Nanobody variants against a DUF6894 domain-containing protein from Devosia

The starting design was a 122-residue nanobody (VHH) that sat against its target, a DUF6894 domain-containing protein from Devosia, mainly through CDR2 and CDR3. Every structure and binding outcome here was computed, and none was measured.

Target sequence: MPRYFFHVVNGEFLPDAEGMEIDALDRVKAEAIRVAGEMIRDQGFKLWQTGRYDMYVVDEQNRTQLKLSFEAEDLTGELSGEPDTAMKGTG

Starting design: EVQLVESGGGLVQPGRSLTLSCAASGFTVSTYTMGWYRQAPGKQRELVALIWNNFTLYADSVKGRFTISRDNAKNSIYLQMNSLRPEDTALYYCAKSPSDNGRFSLNGDVYWGQGTQVTVSS

The two are predicted to dock like this:
């Protein structure tokens, strides 16, 4: 039965040294989502500090099969990248 | 006692290559996540490359130009830096991450070397 490892980078590298035996790709994807969701929830504001959470799902041959990424960008103090737009036809 | 000793830094012209070395003692490099980090003036320290078992990971800015490797007989890791750019100018650190037998649970501290300076300038 294939074993998958769910390595995480969110400001630091958090390896999955144990892995999990899973024989269906949809169950691998479900596990990735479940674990990533729990970690992001439990770490509170860490994603706002690092800006990026990456999970690399790696097989026993050390090949990355899936990548799950979350980004956080705080735009409250910036106007860069958004052009100044005037709306026509007011109303 | 955990010790990490970086070497191989220097002043080089753009487009040239350098090899950084990190000699480790007090632990076996193959059983831990080992990594290279860098800190440019006025910037936060950032991951450059890491190796854990046979898994390697690179920052997007260095992918294709830098290669991390490990020599278990010499208990060392290396960073081959090709096609160097002025933006690669930084203090480069070797780091040892804590190990554990489970998932996502790191016990202990990250150990850092003293750093080796890489300056890429005309």

Numbering is sequential along each chain and follows no antibody scheme. The binder's Thr33, Leu50, Trp52 and Phe55 gathered around target Phe13. Trp52 also lay against target His7, Pro15 and Ala17, Phe55 against target His7 and Val58, and Leu57 against target Tyr56. In CDR3, Gly102 made backbone hydrogen bonds with target Ala17 and Glu18, Arg103 formed a salt bridge with target Asp16, and Leu106 rested on target Leu14. Binder Phe104 bonded to the backbone of target Pro15 and reached a hydrophobic patch of target Phe6, Val8, Val35 and Met39. Each variant was made from the best design so far, called the template.

Variant 1. Arg103 to Tyr left predicted affinity about the same, and the template was kept. The salt bridge to target Asp16 gave way to a hydrogen bond with target Glu12 and packing against Glu12 and Leu14. The pose shifted, pairing the backbones of binder Phe104 and Leu106 with target Phe13 and Gly11, which may have offset the loss.

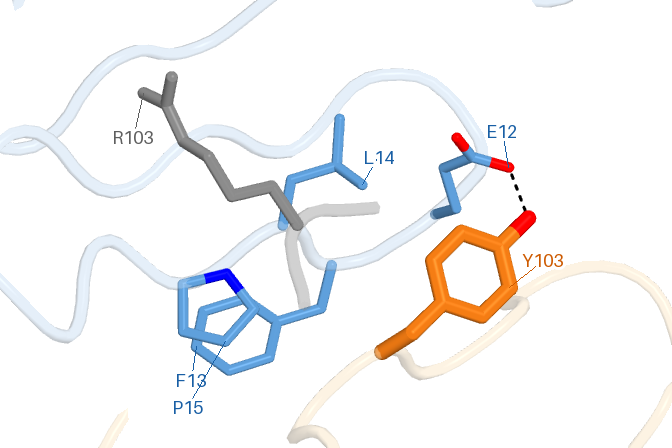
Arg103 to Tyr near target Glu12, Phe13 and Leu14, with the old binder laid onto the new pose, the old side chain gray, the new one orange and target residues blue. Each close-up shows one of several predicted models, with close polar atoms joined by dashes; some don't hold up in repeat predictions, and the text doesn't count them.

Variant 2. Leu50 to Asp, Asp100 to Thr and Arg103 to Lys made a far poorer predicted binder. No reliable pose emerged. Leu50 had lain against target Phe13, where a carboxylate would probably be costly to bury, but its effect could not be separated from the other substitutions.

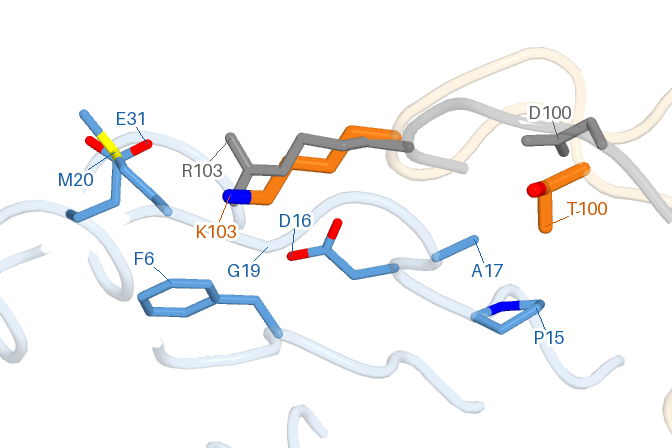
Arg103 to Lys and Asp100 to Thr, laid onto the template's pose near target Pro15, Asp16 and Ala17.

Variant 3. With Thr33 to Ala, Phe55 to Ile and Leu106 to Phe, predicted binding was weaker. Ala33 only grazed target Phe13, while Ile55 met target His7 and Asn62 but no longer Phe13 or Val58. In the shifted pose, Phe106 gained contact with target Val9, Gly11 and Glu12, and the salt bridge to target Asp16 disappeared. Thinner packing around Phe13 may have outweighed the gains.

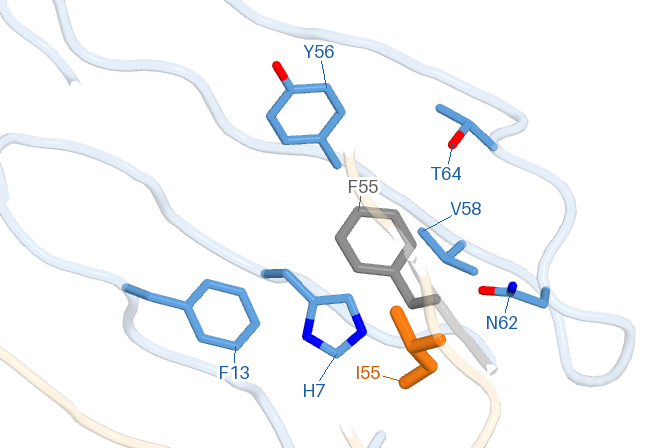
Phe55 to Ile among target His7, Phe13, Val58 and Asn62.

Variant 4. Trp52 to Thr with Arg103 to Tyr was expected to reduce affinity greatly. The binder could not be placed with confidence. Since Tyr103 alone had been neutral, the likely cause was at position 52, where a small threonine could hardly replace an indole spanning target His7, Phe13, Pro15 and Ala17.

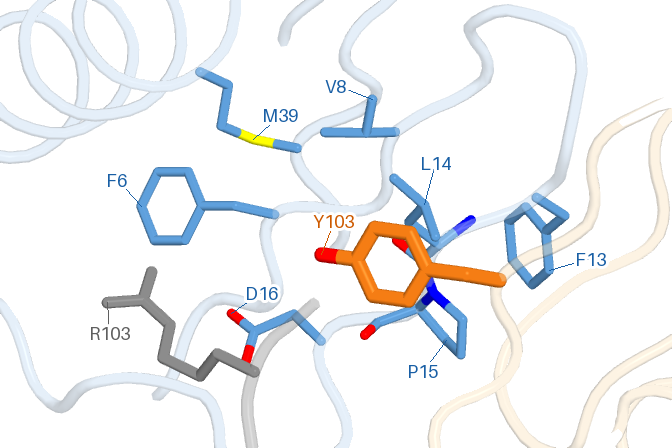
Arg103 to Tyr, laid onto the template's pose near target Leu14, Pro15 and Asp16.

Variant 5. Gly102 to Ser made little difference to predicted binding. The backbone bonds to target Ala17 and Glu18 were lost, and the serine only brushed target Phe13 and Pro15. As the pose moved, binder Arg103 exchanged target Asp16 for Glu12 as its salt-bridge partner, suggesting that CDR3 had more than one comparable way to sit.

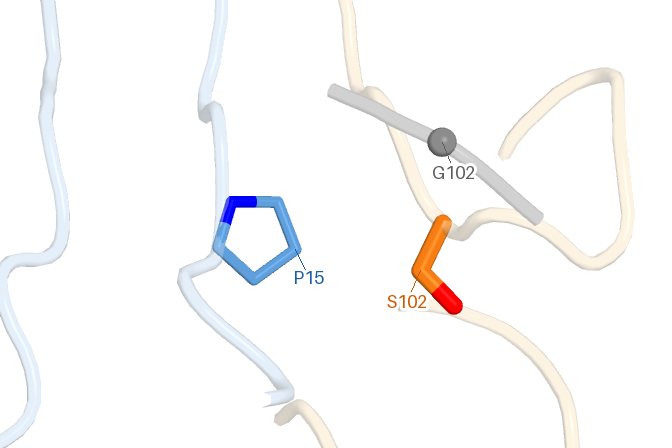
Gly102 to Ser beside target Pro15, with the old binder laid onto the new pose.

Variant 6. Asp100 to Asn, Asn101 to Ile and Arg103 to Gly gave a predicted binder on a par with the template. Neither Asn100 nor Ile101 held a steady contact. The pose shifted, and the backbones of Gly103 and Phe104 bonded to that of target Phe13. The salt bridge to target Asp16 again appeared replaceable.

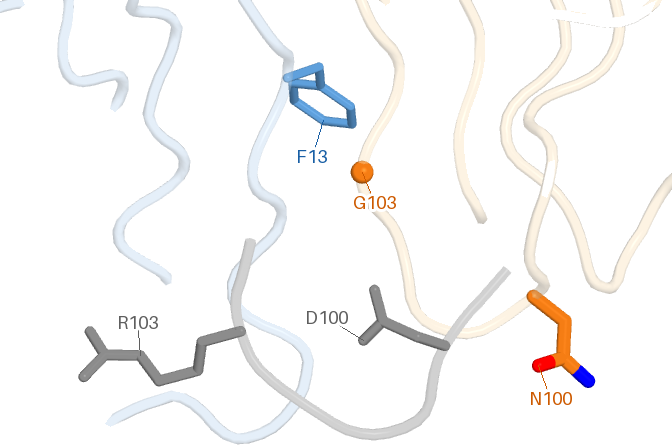
Arg103 to Gly and Asp100 to Asn with target Phe13, the old binder laid onto the new pose.

Variant 7. Phe55 to Arg and Gly102 to Val sharply decreased predicted affinity. The complex had no dependable pose. Arginine put a charge where a ring had packed against target His7, Phe13 and Val58, and valine may have restricted the CDR3 backbone. Either could have been responsible.

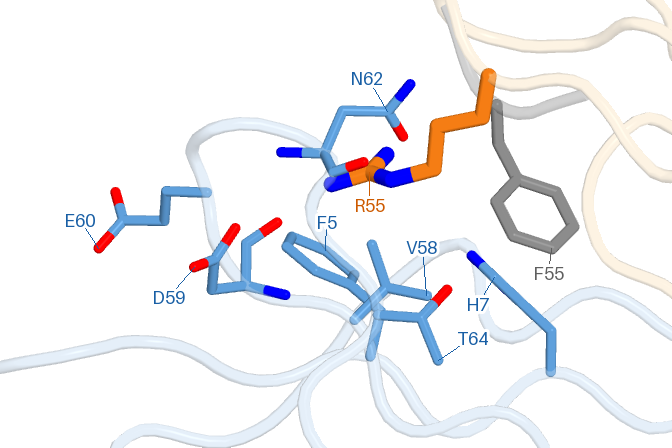
Phe55 to Arg, laid onto the template's pose near target His7, Val58 and Asn62.

Variant 8. Trp52 to Met, Arg103 to Tyr and Phe104 to Lys produced much weaker predicted binding. No convincing pose was found. The variant lacked both the indole over target Phe13 and the ring that had reached target Val35 and Met39, so lost hydrophobic packing was a plausible cause.

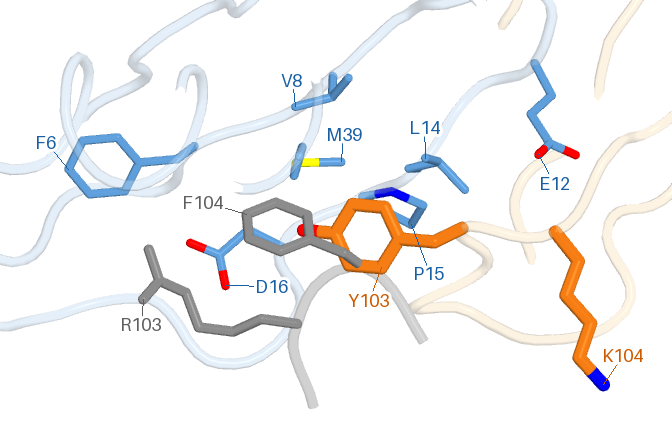
Arg103 to Tyr and Phe104 to Lys, laid onto the template's pose near target Phe6, Val8, Asp16 and Met39.

Variant 9. Leu50 to Ile with Trp52 to Met made a poorer predicted binder. Ile50 still touched target Phe13, but Met52 retained only target His7, and binder Leu106 left target Leu14. The contacts pointed to the loss of the broad tryptophan ring, although neither substitution was tested alone.

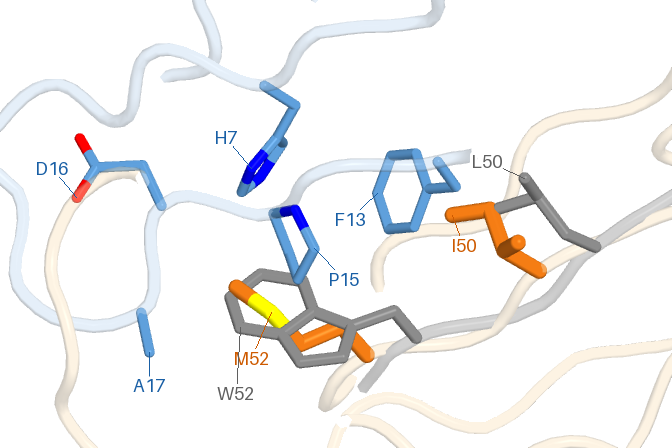
Trp52 to Met and Leu50 to Ile beside target His7, Phe13, Pro15 and Ala17.

Variant 10. Asn54 to Ala was expected to enhance affinity, and this variant became the template. The asparagine had scarcely reached target Asn62, whereas the backbone of Ala54 formed a hydrogen bond to it. The smaller side chain probably let this part of CDR2 settle closer to the target loop.

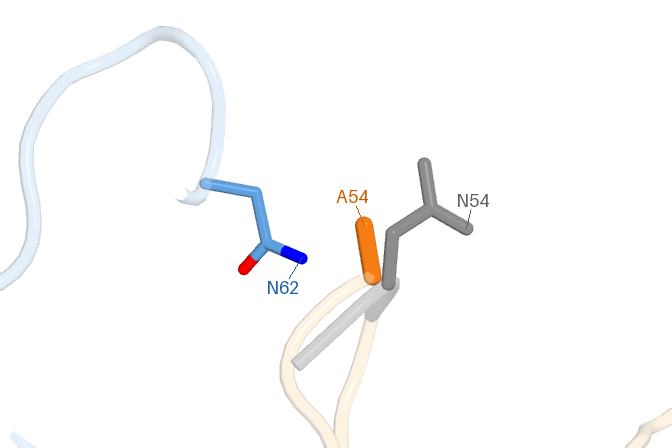
Asn54 to Ala beside target Asn62.

Variant 11. Arg103 to Ser and Phe104 to Val increased predicted affinity, and both were carried forward with Ala54. CDR3 gave up the salt bridge to target Asp16 and the hydrophobic patch around target Val35. In the new pose, Val104 packed against target Phe13 and bonded to its backbone, and Leu106 did the same with target Gly11. Ser103 made only light contact. The pair may have favored this backbone pairing, though similar pairing had brought no gain in variant 1.

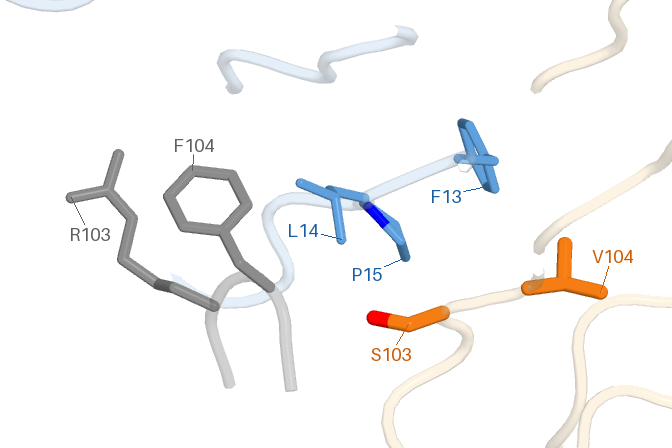
Phe104 to Val and Arg103 to Ser near target Phe13, Leu14 and Pro15, with the old binder laid onto the new pose.

Variant 12. Phe55 to Tyr caused a large decrease in predicted affinity. The binder no longer had a trustworthy pose. Phe55 had sat among target His7, Phe13, Tyr56 and Val58, with its backbone bonded to target Asn62. Since only a hydroxyl was added, the site probably lacked either room or a polar partner for it.

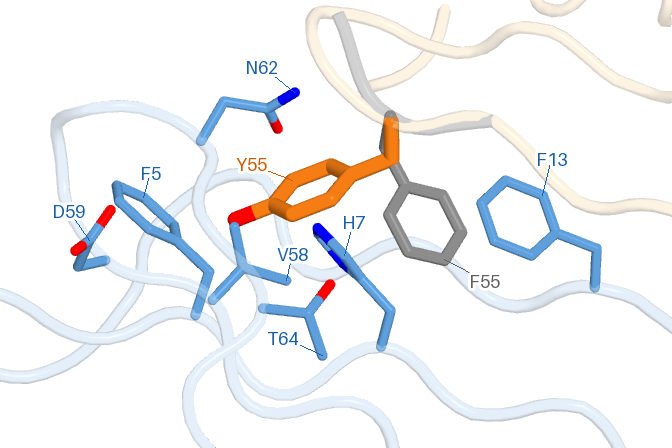
Phe55 to Tyr, laid onto the template's pose near target His7, Phe13, Val58 and Asn62.

Variant 13. Gly102 to Asn, Ser103 to Arg and Val104 to Phe yielded a much poorer predicted binder. Asn102 remained a glancing contact, and Phe104 kept valine's interactions with target Phe13. Arg103 gained a salt bridge to target Glu12, while binder Leu106 lost its packing there. These modest changes did not explain so large a drop.

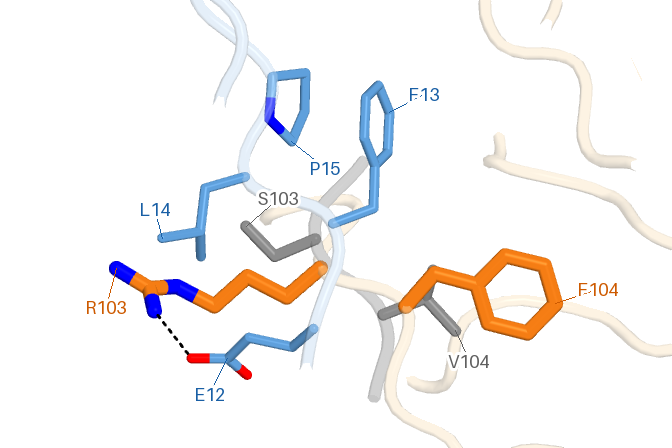
Ser103 to Arg and Val104 to Phe along target Glu12, Phe13, Leu14 and Pro15.

Variant 14. After Leu50 to Phe, predicted affinity was essentially unchanged, and the template stayed. The ring lay against target Phe13 as the leucine had, but binder Thr33 and Val104 lost their packing on that residue. The larger side chain seemed to redistribute contact without adding to it.

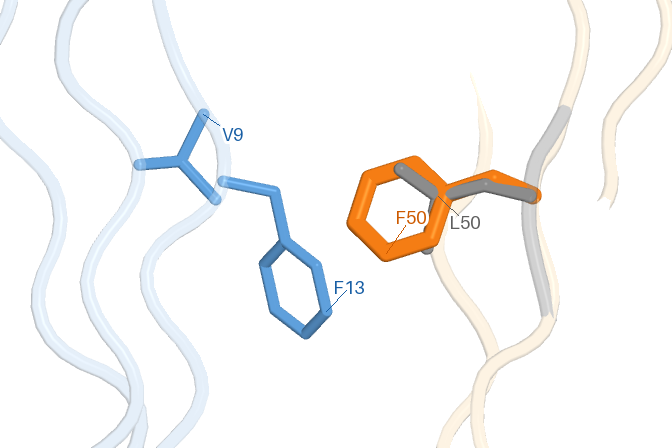
Leu50 to Phe near target Val9 and Phe13.

Variant 15. Trp52 to Tyr, Val104 to Lys and Asn107 to Ser made predicted binding far weaker. Tyr52 fell short of target Ala17, Lys104 lost the backbone bond to target Phe13, and Leu106 came away from target Gly11 and Glu12. New contacts from binder Ser105 and Ser107 to Glu12 apparently could not make up for the smaller ring and the broken backbone pairing.

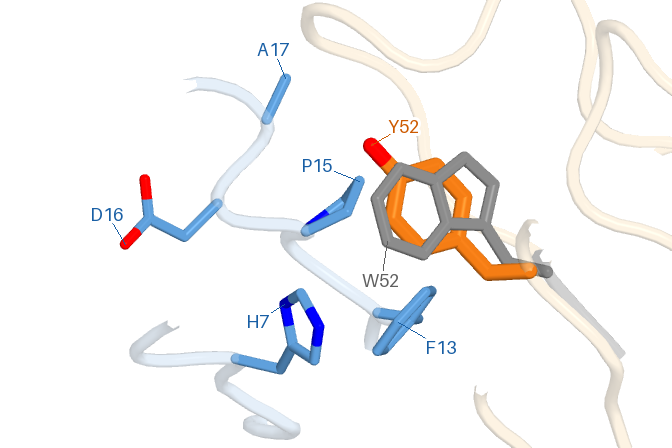
Trp52 to Tyr beside target His7, Phe13, Pro15 and Ala17.

Variant 16. Leu50 to Phe, Val104 to Phe and Gly108 to Asp gave stronger predicted binding, and all three entered the template. Both phenylalanines packed against target Phe13, and Phe104 kept the backbone bond, while binder Thr33 lost its contact. Asp108 had no lasting contact with the target. Phe50 alone had been neutral, so the gain presumably needed one or both of the others. A fuller aromatic enclosure of Phe13 was possible, but the contacts did not settle it.

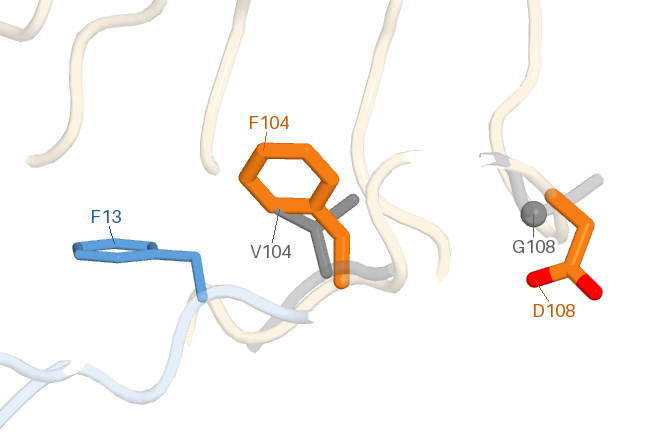
Val104 to Phe and Gly108 to Asp, shown with target Phe13.

Variant 16 was the best design overall, a far better predicted binder than the start, with a confidently modelled interface. It differed from the start by Leu50 to Phe, Asn54 to Ala, Arg103 to Ser and Gly108 to Asp. Position 104 had returned to phenylalanine, now resting on target Phe13.

Final design: EVQLVESGGGLVQPGRSLTLSCAASGFTVSTYTMGWYRQAPGKQRELVAFIWNAFTLYADSVKGRFTISRDNAKNSIYLQMNSLRPEDTALYYCAKSPSDNGSFSLNDDVYWGQGTQVTVSS

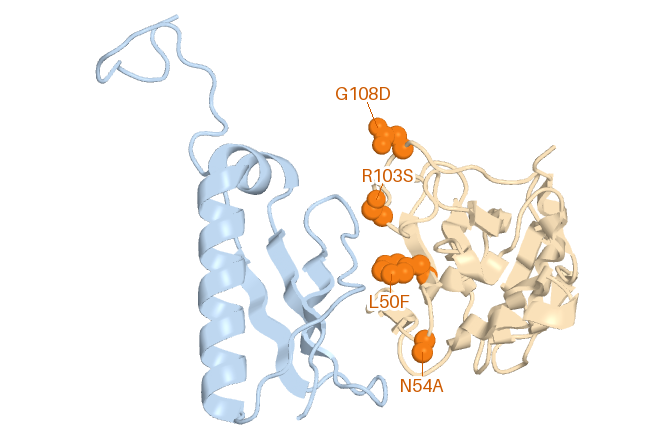
The whole final complex, with the target pale blue, the binder pale orange and the side chains that differ from the start as orange spheres.

The predictions favored a binder that surrounded target Phe13 with hydrophobic side chains and extended onto the strand residues His7, Tyr56 and Val58. CDR2 carried much of this, with tryptophan at 52, phenylalanine at 55, leucine or phenylalanine at 50, and Leu57, which was never varied. A small alanine at 54 suited the approach to target Asn62. In CDR3, the predictions favored hydrophobic residues at 104 (phenylalanine or valine) and 106 (leucine), with their backbones paired to target Phe13 and Gly11. Position 103 needed no salt bridge, and serine served well.

The clearest thing to avoid was a hydroxyl on the ring at 55. Predicted binding also weakened in every variant that replaced Trp52 or put a charge at 50, 55 or 104, although those substitutions always came in combination with others.